# Reshaping a nanobody against a TetR-family regulator domain

The starting design was a 119-residue nanobody, set against a mostly helical face of a TetR/AcrR family transcriptional regulator C-terminal domain-containing protein from Lactobacillaceae. Every structure and every effect on binding described here was computed, not measured. Residues are numbered sequentially along each chain, not by an antibody scheme.

Target sequence: MKDYRYPDDLDKEIAAFFEFSAEQGEAYDRITVSAGDSSYTGIRREMINEVMHKTWGQSPSFNLMSDWQKQVLFTFVESTGLDIYRAWVLSDKKEPLEQVIKQAQSLMTGGIK

Starting nanobody: QVKLQESGGGLVQPGGSLRLSCASSVPVSSLLLTGWYRQAPGKQRELVAGILRKGLTLYADSVKGRFTISRDDAKNTVFLQMNSLTTEDTAVYYCNALDYEDYDLYNYWGQGTQVTVSS

Structure prediction before any mutation:
């Protein structure tokens, strides 16, 4: 039986994901809001992979994770992190990015088993 | 209407290199995403590489480290440098552009260029 643990800097890496996403500009945002179109699924997956590489891929804690732990984290970010970012874009970015990050951190680290 | 024309395909031996070009009828700097897909016989078309308007590059895992996408805004051209080619890279390569018009996203495709890697 394996004991699943996530790195202590997960809050920092969640923030890095949102900060990196927000820096990419309108093209990135337009692609994220096209969530229901299957022709863009591959592009969105590769965008998430690139974001994760540039944020998590440089973390010592992430690089010590098992392959399964990395897979779970990627799946969670792809399914939840991007959708939170997408919801923020659809809201016309009304909330300050800092608040979006804090809310995401609370849900992703506080409610995740 | 965005028109895309590929060139640079051909026959190459394993381990070799090719450079694909895609000329655009509009400034490539105005397009949301430009890039390359490929389709091998009997397989679905798959993303190979893309470059967003602001320069973020995207690569399929199977080509990372071997392929490099770039663009020359003065020439309205996107390039794919393909190094260390294997027979698994044999496919028709399609240039693709994604553009935003009237609150919707539109895809544009080139006619494709054949890349064949064989000894």
């Amino acid at each position: 039986m394996k004991d699943y643990r996530y790195p202590d800097d997960l809050d920092k890496e969640i923030a890095a994901f949102f900060e990196f996403s927000a820096e990419q500009g309108e093209a990135y945002d337009r692609i994220t809001v096209s969530a229901g179109d299957s022709s863009y699924t591959g592009i969105r997956r590769e965008m998430i992979n690139e974001v994760m590489h540039k944020t998590w891929g440089q973390s010592p804690s992430f690089n010590l994770m098992s392959d399964w732990q990395k897979q779970v984290l990627f799946t969670f970010v792809e399914s939840t992190g991007l959708d939170i970012y997408r919801a923020w874009v659809l809201s016309d970015k009304k909330e300050p990015l800092e608040q979006v990050i804090k809310q995401a951190q609370s849900l992703m680290t506080g409610g995740i088993k | 209407q965005v028109k895309l024309q590929e060139s640079g395909g051909g026959l190459v031996q394993p381990g070799g290199s090719l450079r694909l070009s895609c000329a655009s009828s509009v400034p490539v700097s105005s397009l949301l995403l430009t890039g390359w897909y490929r389709q091998a016989p009997g397989k679905q078309r798959e993303l190979v590489a893309g470059i967003l308007r602001k320069g973020l590059t995207l690569y399929a895992d199977s080509v990372k480290g071997r392929f490099t996408i770039s663009r020359d805004d003065a020439k309205n051209t996107v390039f794919l440098q393909m190094n260390s080619l294997t027979t698994e890279d044999t496919a028709v390569y399609y240039c693709n552009a994604l553009d935003y018009e009237d609150y919707d996203l539109y895809n544009y495709w080139g006619q494709g260029t054949q890349v064949t890697v064989s000894s």

The nanobody presented a leucine-rich surface. Its CDR2 lay across target Phe20, Gln24 and Met47, with binder Arg53 forming a salt bridge to target Glu26. CDR1 reached target Ala27, Arg30 and Ile43, while CDR3 gathered around target Arg30 and Tyr40. From the framework, Leu47 rested on target Ile43 and Glu46. All mutations below are in the nanobody.

## 1. p.Tyr100Ile

In CDR3, Tyr100 lay against target Arg30. Replacing it with isoleucine was predicted to be damaging relative to the starting design, which was kept. No reliable pose emerged. An aromatic ring can stack on arginine, and this version of the interface may have depended on that support.

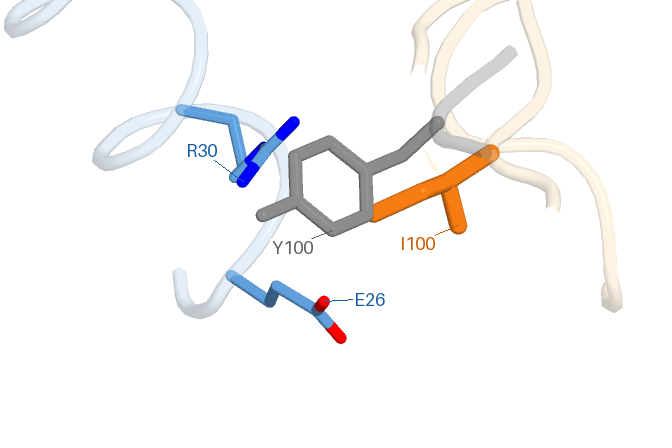
The p.Tyr100Ile site near target Glu26 and Arg30, with the old side chain in gray, the new one in orange and target residues in blue. Dashes in these pictures mark polar contacts in a single prediction; a bond that most other predictions lack is treated as absent in the text.

## 2. p.Leu52Ile/p.Leu105Ile

Leu52 in CDR2 touched target Met47, and Leu105 in CDR3 touched target Arg30 and Tyr40. With both changed to isoleucine, computed binding went down, and the pair was dropped. The complex could not be placed with confidence. Isoleucine is as hydrophobic as leucine but branches closer to the backbone, so shape may have mattered at either site.

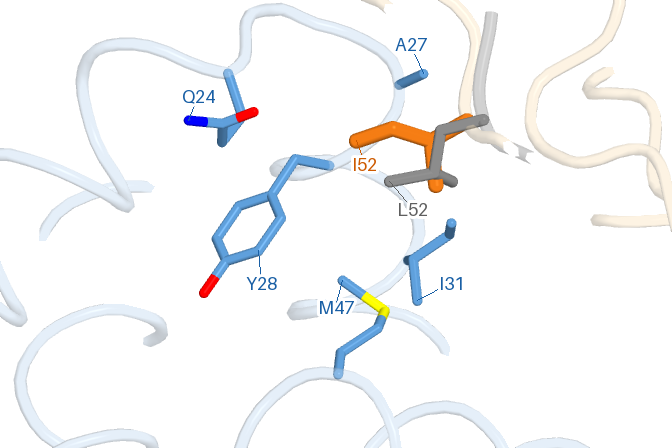
The p.Leu52Ile site with target Ala27, Tyr28, Ile31 and Met47.

## 3. p.Leu32Asp

Leu32 in CDR1 rested on target Ala27 and Arg30. Aspartate here was predicted to be tolerated, with no clear gain, so the starting design stayed. Asp32 kept the Ala27 contact and formed a salt bridge with Arg30. However, binder Arg53 now sat near that same positive charge, and binder Asn107 lost its hydrogen bond to target Tyr40. The gains and losses may have cancelled.

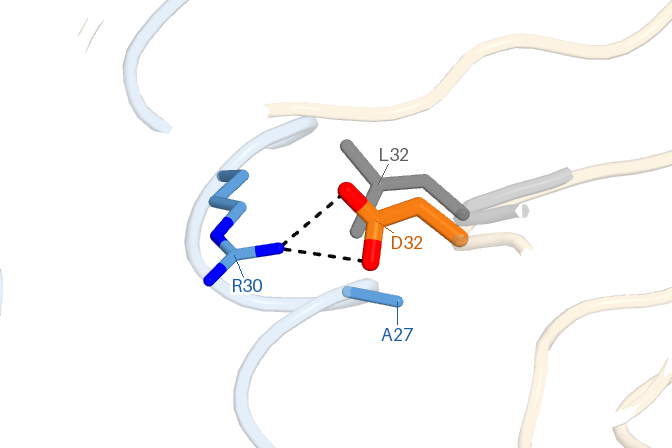
The p.Leu32Asp site with target Ala27 and Arg30.

## 4. p.Leu32Ser/p.Asn107Glu

This design changed Leu32, next to target Ala27 and Arg30, along with CDR3 Asn107, the hydrogen-bond partner of target Tyr40. The combination was predicted to be damaging and was set aside. Its pose was uncertain. Serine offers neither leucine's bulk nor aspartate's charge, and glutamate may have been awkward beside the Tyr40 ring, but the two effects could not be separated.

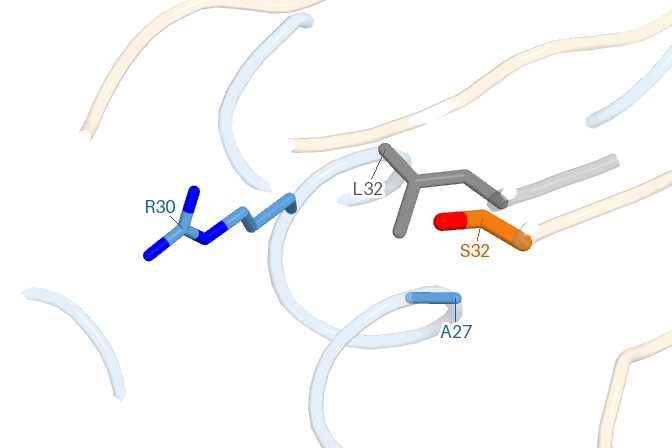
The p.Leu32Ser site with target Ala27 and Arg30.

## 5. p.Leu56Met/p.Asn107Met

Methionine replaced both Asn107, beside target Tyr40, and CDR2 Leu56, which contacted target Phe20, Gln24 and Glu50. Computed binding went up, making this the best design so far.

Met56 kept all of leucine's partners and also reached target Tyr28 and Met47. Met107 exchanged the hydrogen bond for packing against Tyr40. Flexible, unbranched side chains plausibly followed these surfaces more closely, although neither mutation was tested alone.

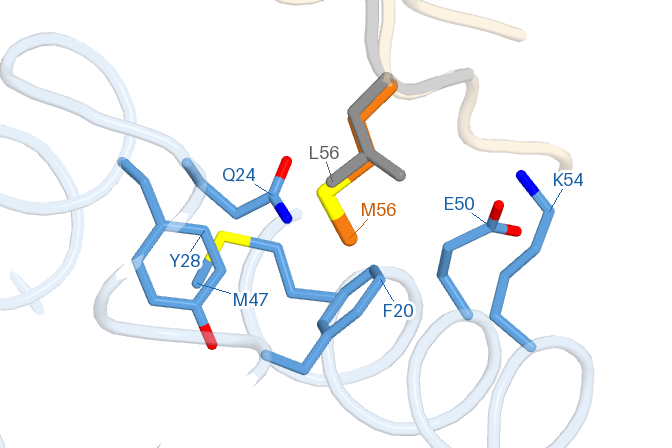
The p.Leu56Met site with target Phe20, Gln24, Tyr28, Met47 and Glu50.

## 6. p.Met56Val/p.Met107Ile

Met56 spanned the patch from target Phe20 to Glu50, and Met107 leaned on target Tyr40. Swapping them for valine and isoleucine was predicted to be severely damaging, so both methionines stayed. No dependable pose was found. The replacements are shorter and branch near the backbone, and one or both probably could not reach as methionine had.

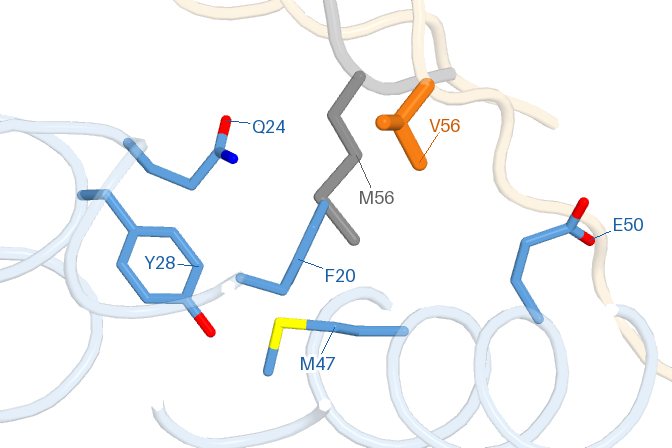
The p.Met56Val site with target Phe20, Gln24, Tyr28, Met47 and Glu50.

## 7. p.Leu32Asn/p.Tyr59Arg

Leu32 sat by target Ala27 and Arg30, whereas Tyr59 in CDR2 only grazed target Glu46. Computed binding fell when they became asparagine and arginine, and neither was retained. Without a trustworthy pose, there was no evidence that Arg59 paired with Glu46. Asparagine may also have given up leucine's packing without supplying a compensating salt bridge.

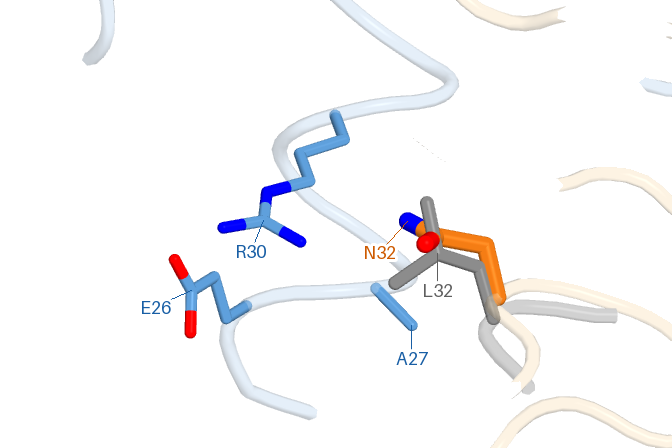
The p.Leu32Asn site with target Glu26, Ala27 and Arg30.

## 8. p.Tyr103Arg

Tyr103 in CDR3 had no consistent contact with the target. Arginine at this position was predicted to be advantageous and joined the two methionines in the best design so far.

Arg103 made no stable contact either, and binder Met56 lost its contact with target Met47, so the contacts did not explain the gain. An effect on loop shape or overall charge was possible.

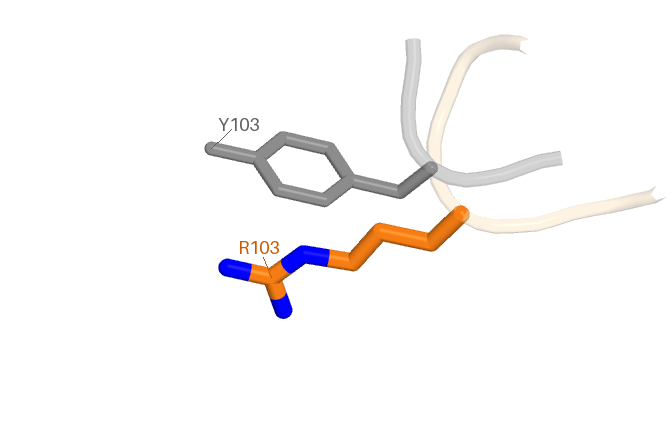
The p.Tyr103Arg site, with no target residue close enough to be drawn.

## 9. p.Leu52Asn/p.Met56Leu

Both mutations fell in CDR2. Leu52 now touched target Ala27, Tyr28 and Met47, while Met56 touched target Phe20, Gln24, Tyr28 and Glu50. Computed binding dropped sharply, and the design was discarded.

The pose was unreliable. Leucine at 56 had been compatible with the starting interface, which casts suspicion on placing a polar asparagine among the largely nonpolar neighbors of position 52. The reversal at 56 may still have contributed.

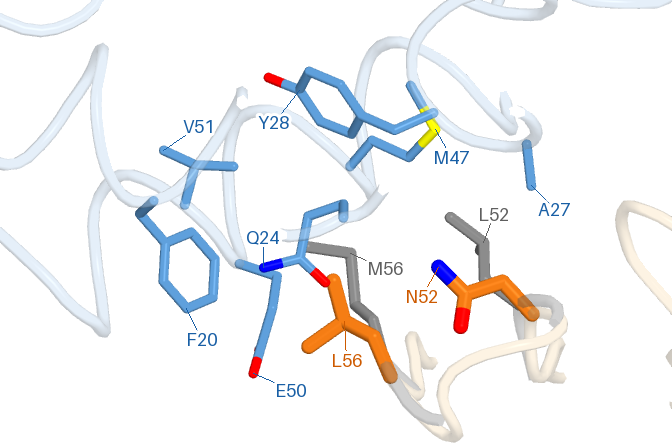
The p.Leu52Asn/p.Met56Leu variant laid onto the earlier design's pose, with target Phe20, Gln24, Ala27, Tyr28, Met47 and Glu50.

## 10. p.Tyr100Leu/p.Tyr106Phe

Tyr100 at this stage both lay against target Arg30 and hydrogen-bonded to it, while Tyr106, also in CDR3, merely brushed target Tyr40. The double change was predicted to be strongly damaging, and both tyrosines were kept. No convincing pose resulted. Leucine could not preserve the hydrogen bond, which may have mattered in this setting, but the loss could not be assigned to one site.

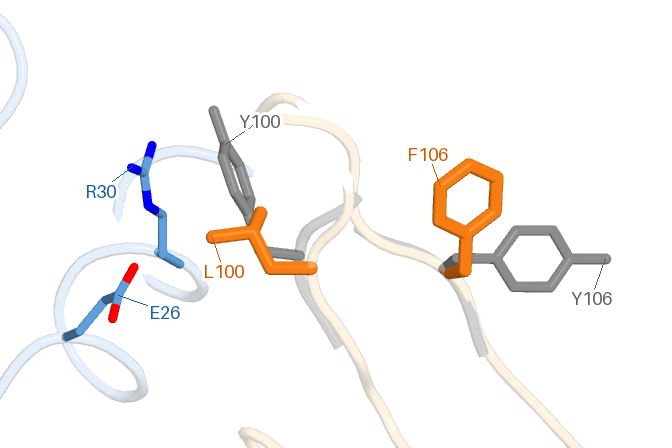
The p.Tyr100Leu/p.Tyr106Phe mutations, shown with target Glu26 and Arg30.

## 11. p.Leu98Ala

Leu98 in CDR3 nestled against target Ile31 and Tyr40. Trimming it to alanine sent computed binding down, so leucine remained. Ala98 had no lasting contact with the target. Binder Leu105 picked up Ile31 and binder Met56 regained target Met47, but these apparently did not compensate. A methyl group was probably too short to reach Tyr40.

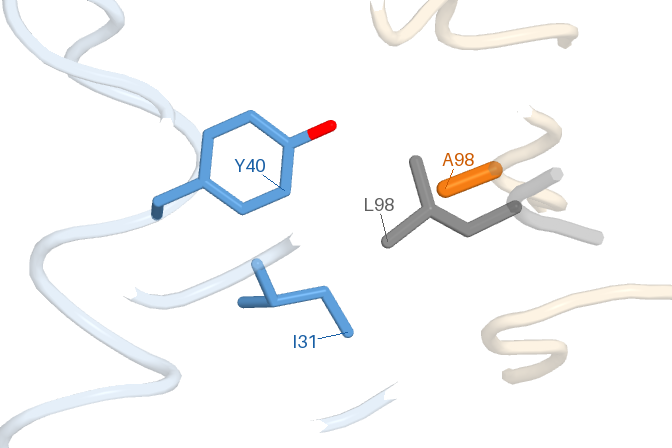
The p.Leu98Ala site with target Ile31 and Tyr40.

## 12. p.Leu98Val

The same leucine, between target Ile31 and Tyr40, was next changed to valine. This was predicted to be advantageous, and Val98 entered the best design so far.

Valine held on to Tyr40, while binder Leu105 took over the Ile31 contact and lost a backbone hydrogen bond to Tyr40. Together with the alanine result, this suggested a size preference: small enough to let Leu105 settle in, yet large enough to touch the ring.

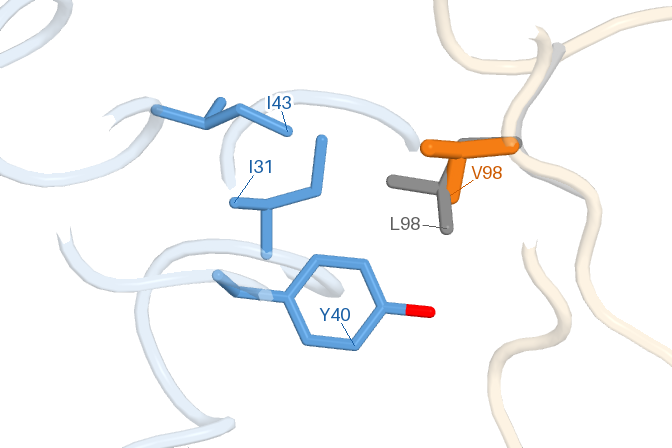
The p.Leu98Val site with target Ile31, Tyr40 and Ile43.

## 13. p.Leu33Phe/p.Tyr100Ile

Leu33 in CDR1 contacted target Ile31 and Ile43, and Tyr100 still had its packing and hydrogen bond with target Arg30. Computed binding rose, and both mutations were carried into the best design so far.

Phe33 rested on Ile43 and Ile100 on Arg30. Binder Leu32 lost contact with target Glu26 and Arg30, and binder Leu52 with target Ala27, so the contacts offered no clear explanation. The same isoleucine had been predicted to be damaging in the first design. Phe33 or the intervening mutations may have made the tyrosine dispensable.

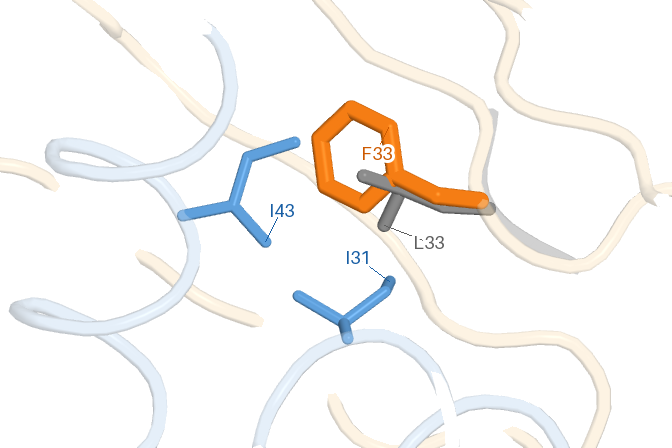
The p.Leu33Phe site with target Ile31 and Ile43.

## 14. p.Leu32Gly

By now, Leu32 touched only target Ala27. Removing its side chain was predicted to be damaging, and leucine was retained. Gly32 scarcely reached Ala27. Although binder Met56 and Ile100 gained contacts, binder Leu52 lost target Met47 and binder Leu105 lost target Ile31. The missing bulk, or glycine's flexibility, may have unsettled the surrounding packing.

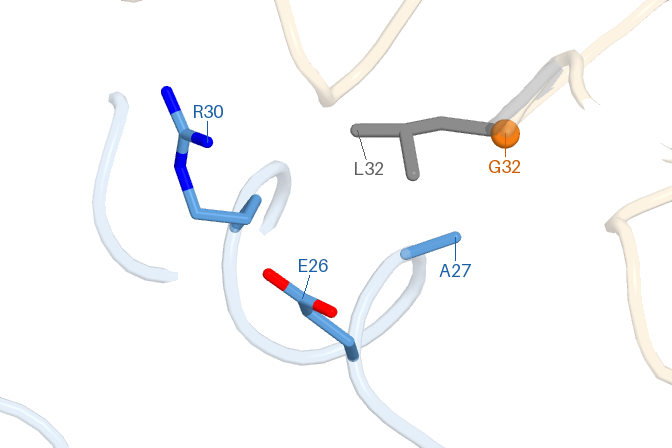
The p.Leu32Gly site with target Glu26, Ala27 and Arg30.

## 15. p.Leu58Thr

Leu58 in CDR2 lay over target Glu46 and Met47. With threonine in its place, computed binding went down, and the mutation was not adopted. Thr58 kept both partners, and binder Leu52 and Met56 even added contacts, so lost partners did not account for the result. The smaller, more polar side chain perhaps covered Met47 less well.

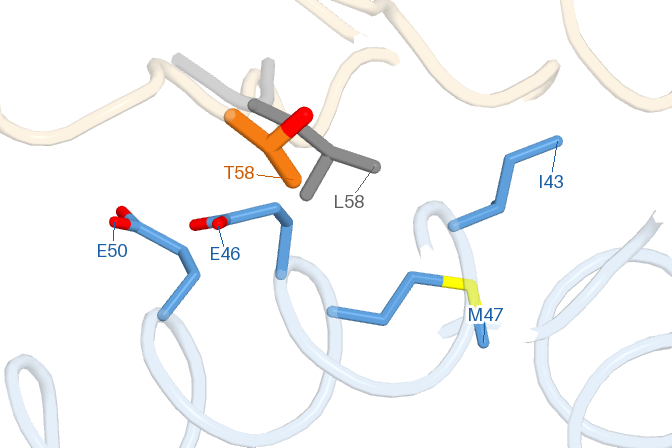
The p.Leu58Thr site with target Ile43, Glu46, Met47 and Glu50.

## 16. p.Arg53His

Arg53 in CDR2 formed the salt bridge with target Glu26. Histidine was predicted to be damaging, so arginine stayed. His53 lost the bridge and made only glancing contact with target Ala27. Being shorter and mostly uncharged at neutral pH, it probably lacked both the reach and the charge that Glu26 called for.

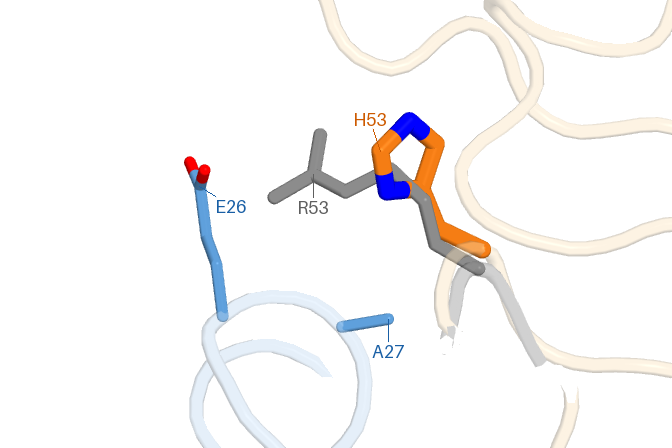
The p.Arg53His site with target Glu26 and Ala27.

## 17. p.Tyr106Leu

Tyr106 sat at the fringe of the interface, just skimming target Tyr40. Leucine was predicted to be tolerated, leaving computed binding about level, and was not carried forward. Leu106 was similarly peripheral, while binder Met56 gained a contact with target Tyr28. The aromatic ring at 106 seemed to contribute little.

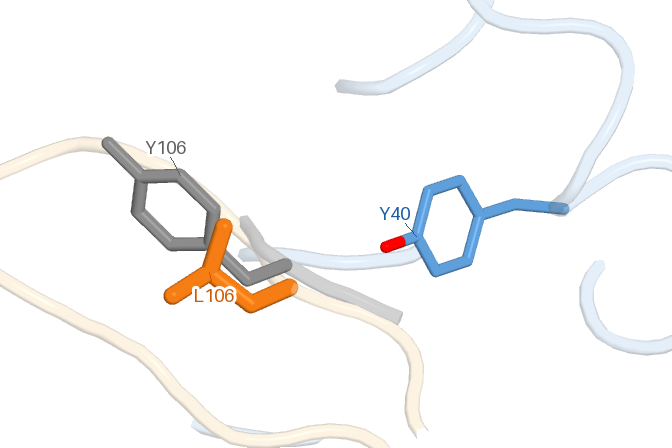
The p.Tyr106Leu site with target Tyr40.

## The final design

The best design overall was design 13, which carried p.Leu33Phe/p.Leu56Met/p.Leu98Val/p.Tyr100Ile/p.Tyr103Arg/p.Asn107Met. Its computed binding was far above that of the starting design, and its interface was predicted with confidence.

Final nanobody: QVKLQESGGGLVQPGGSLRLSCASSVPVSSLLFTGWYRQAPGKQRELVAGILRKGMTLYADSVKGRFTISRDDAKNTVFLQMNSLTTEDTAVYYCNAVDIEDRDLYMYWGQGTQVTVSS

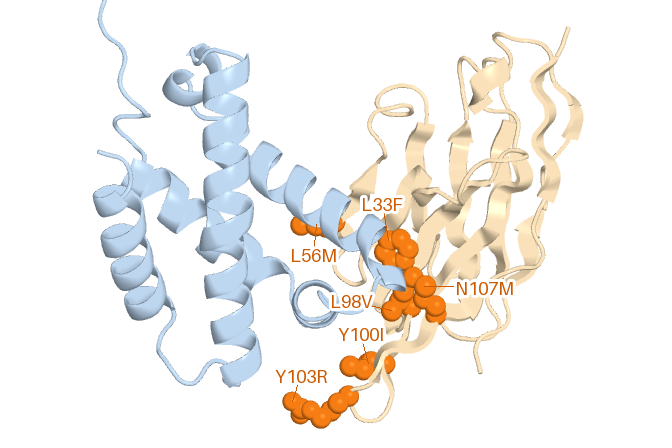
The final complex, with the target in pale blue, the binder in pale orange and side chains that differ from the start as orange spheres.

## What this target wants from a binder

The predictions favored a closely fitted hydrophobic surface with a salt bridge from binder Arg53 to target Glu26. In CDR2, they favored leucines at 52 and 58 around target Met47, and a flexible methionine at 56 over target Phe20 and Gln24. Around target Tyr40, the preferred binder residues were a medium-sized valine at 98, leucine at 105 and methionine at 107, though the two methionines were only introduced together.

Target Ile43 was covered by binder Phe33 and Leu47, with Phe33 arriving alongside Ile100, whose value beside target Arg30 appeared to depend on context. Binder position 32 suited leucine, or, in the starting design, an aspartate paired with Arg30. Binder Arg103 was favored for unclear reasons, despite ending up near the like charge of Arg30, and position 106 had some latitude.

The predictions argued against shrinking binder position 98 to alanine or 32 to glycine, putting threonine at 58, or giving up the Arg53 salt bridge. Paired changes that put polar residues at 32 or 52, or β-branched residues at 52 and 105 or at 56 and 107, were also disfavored. On this surface, the computed preference was for the right length and shape of side chain as well as hydrophobicity.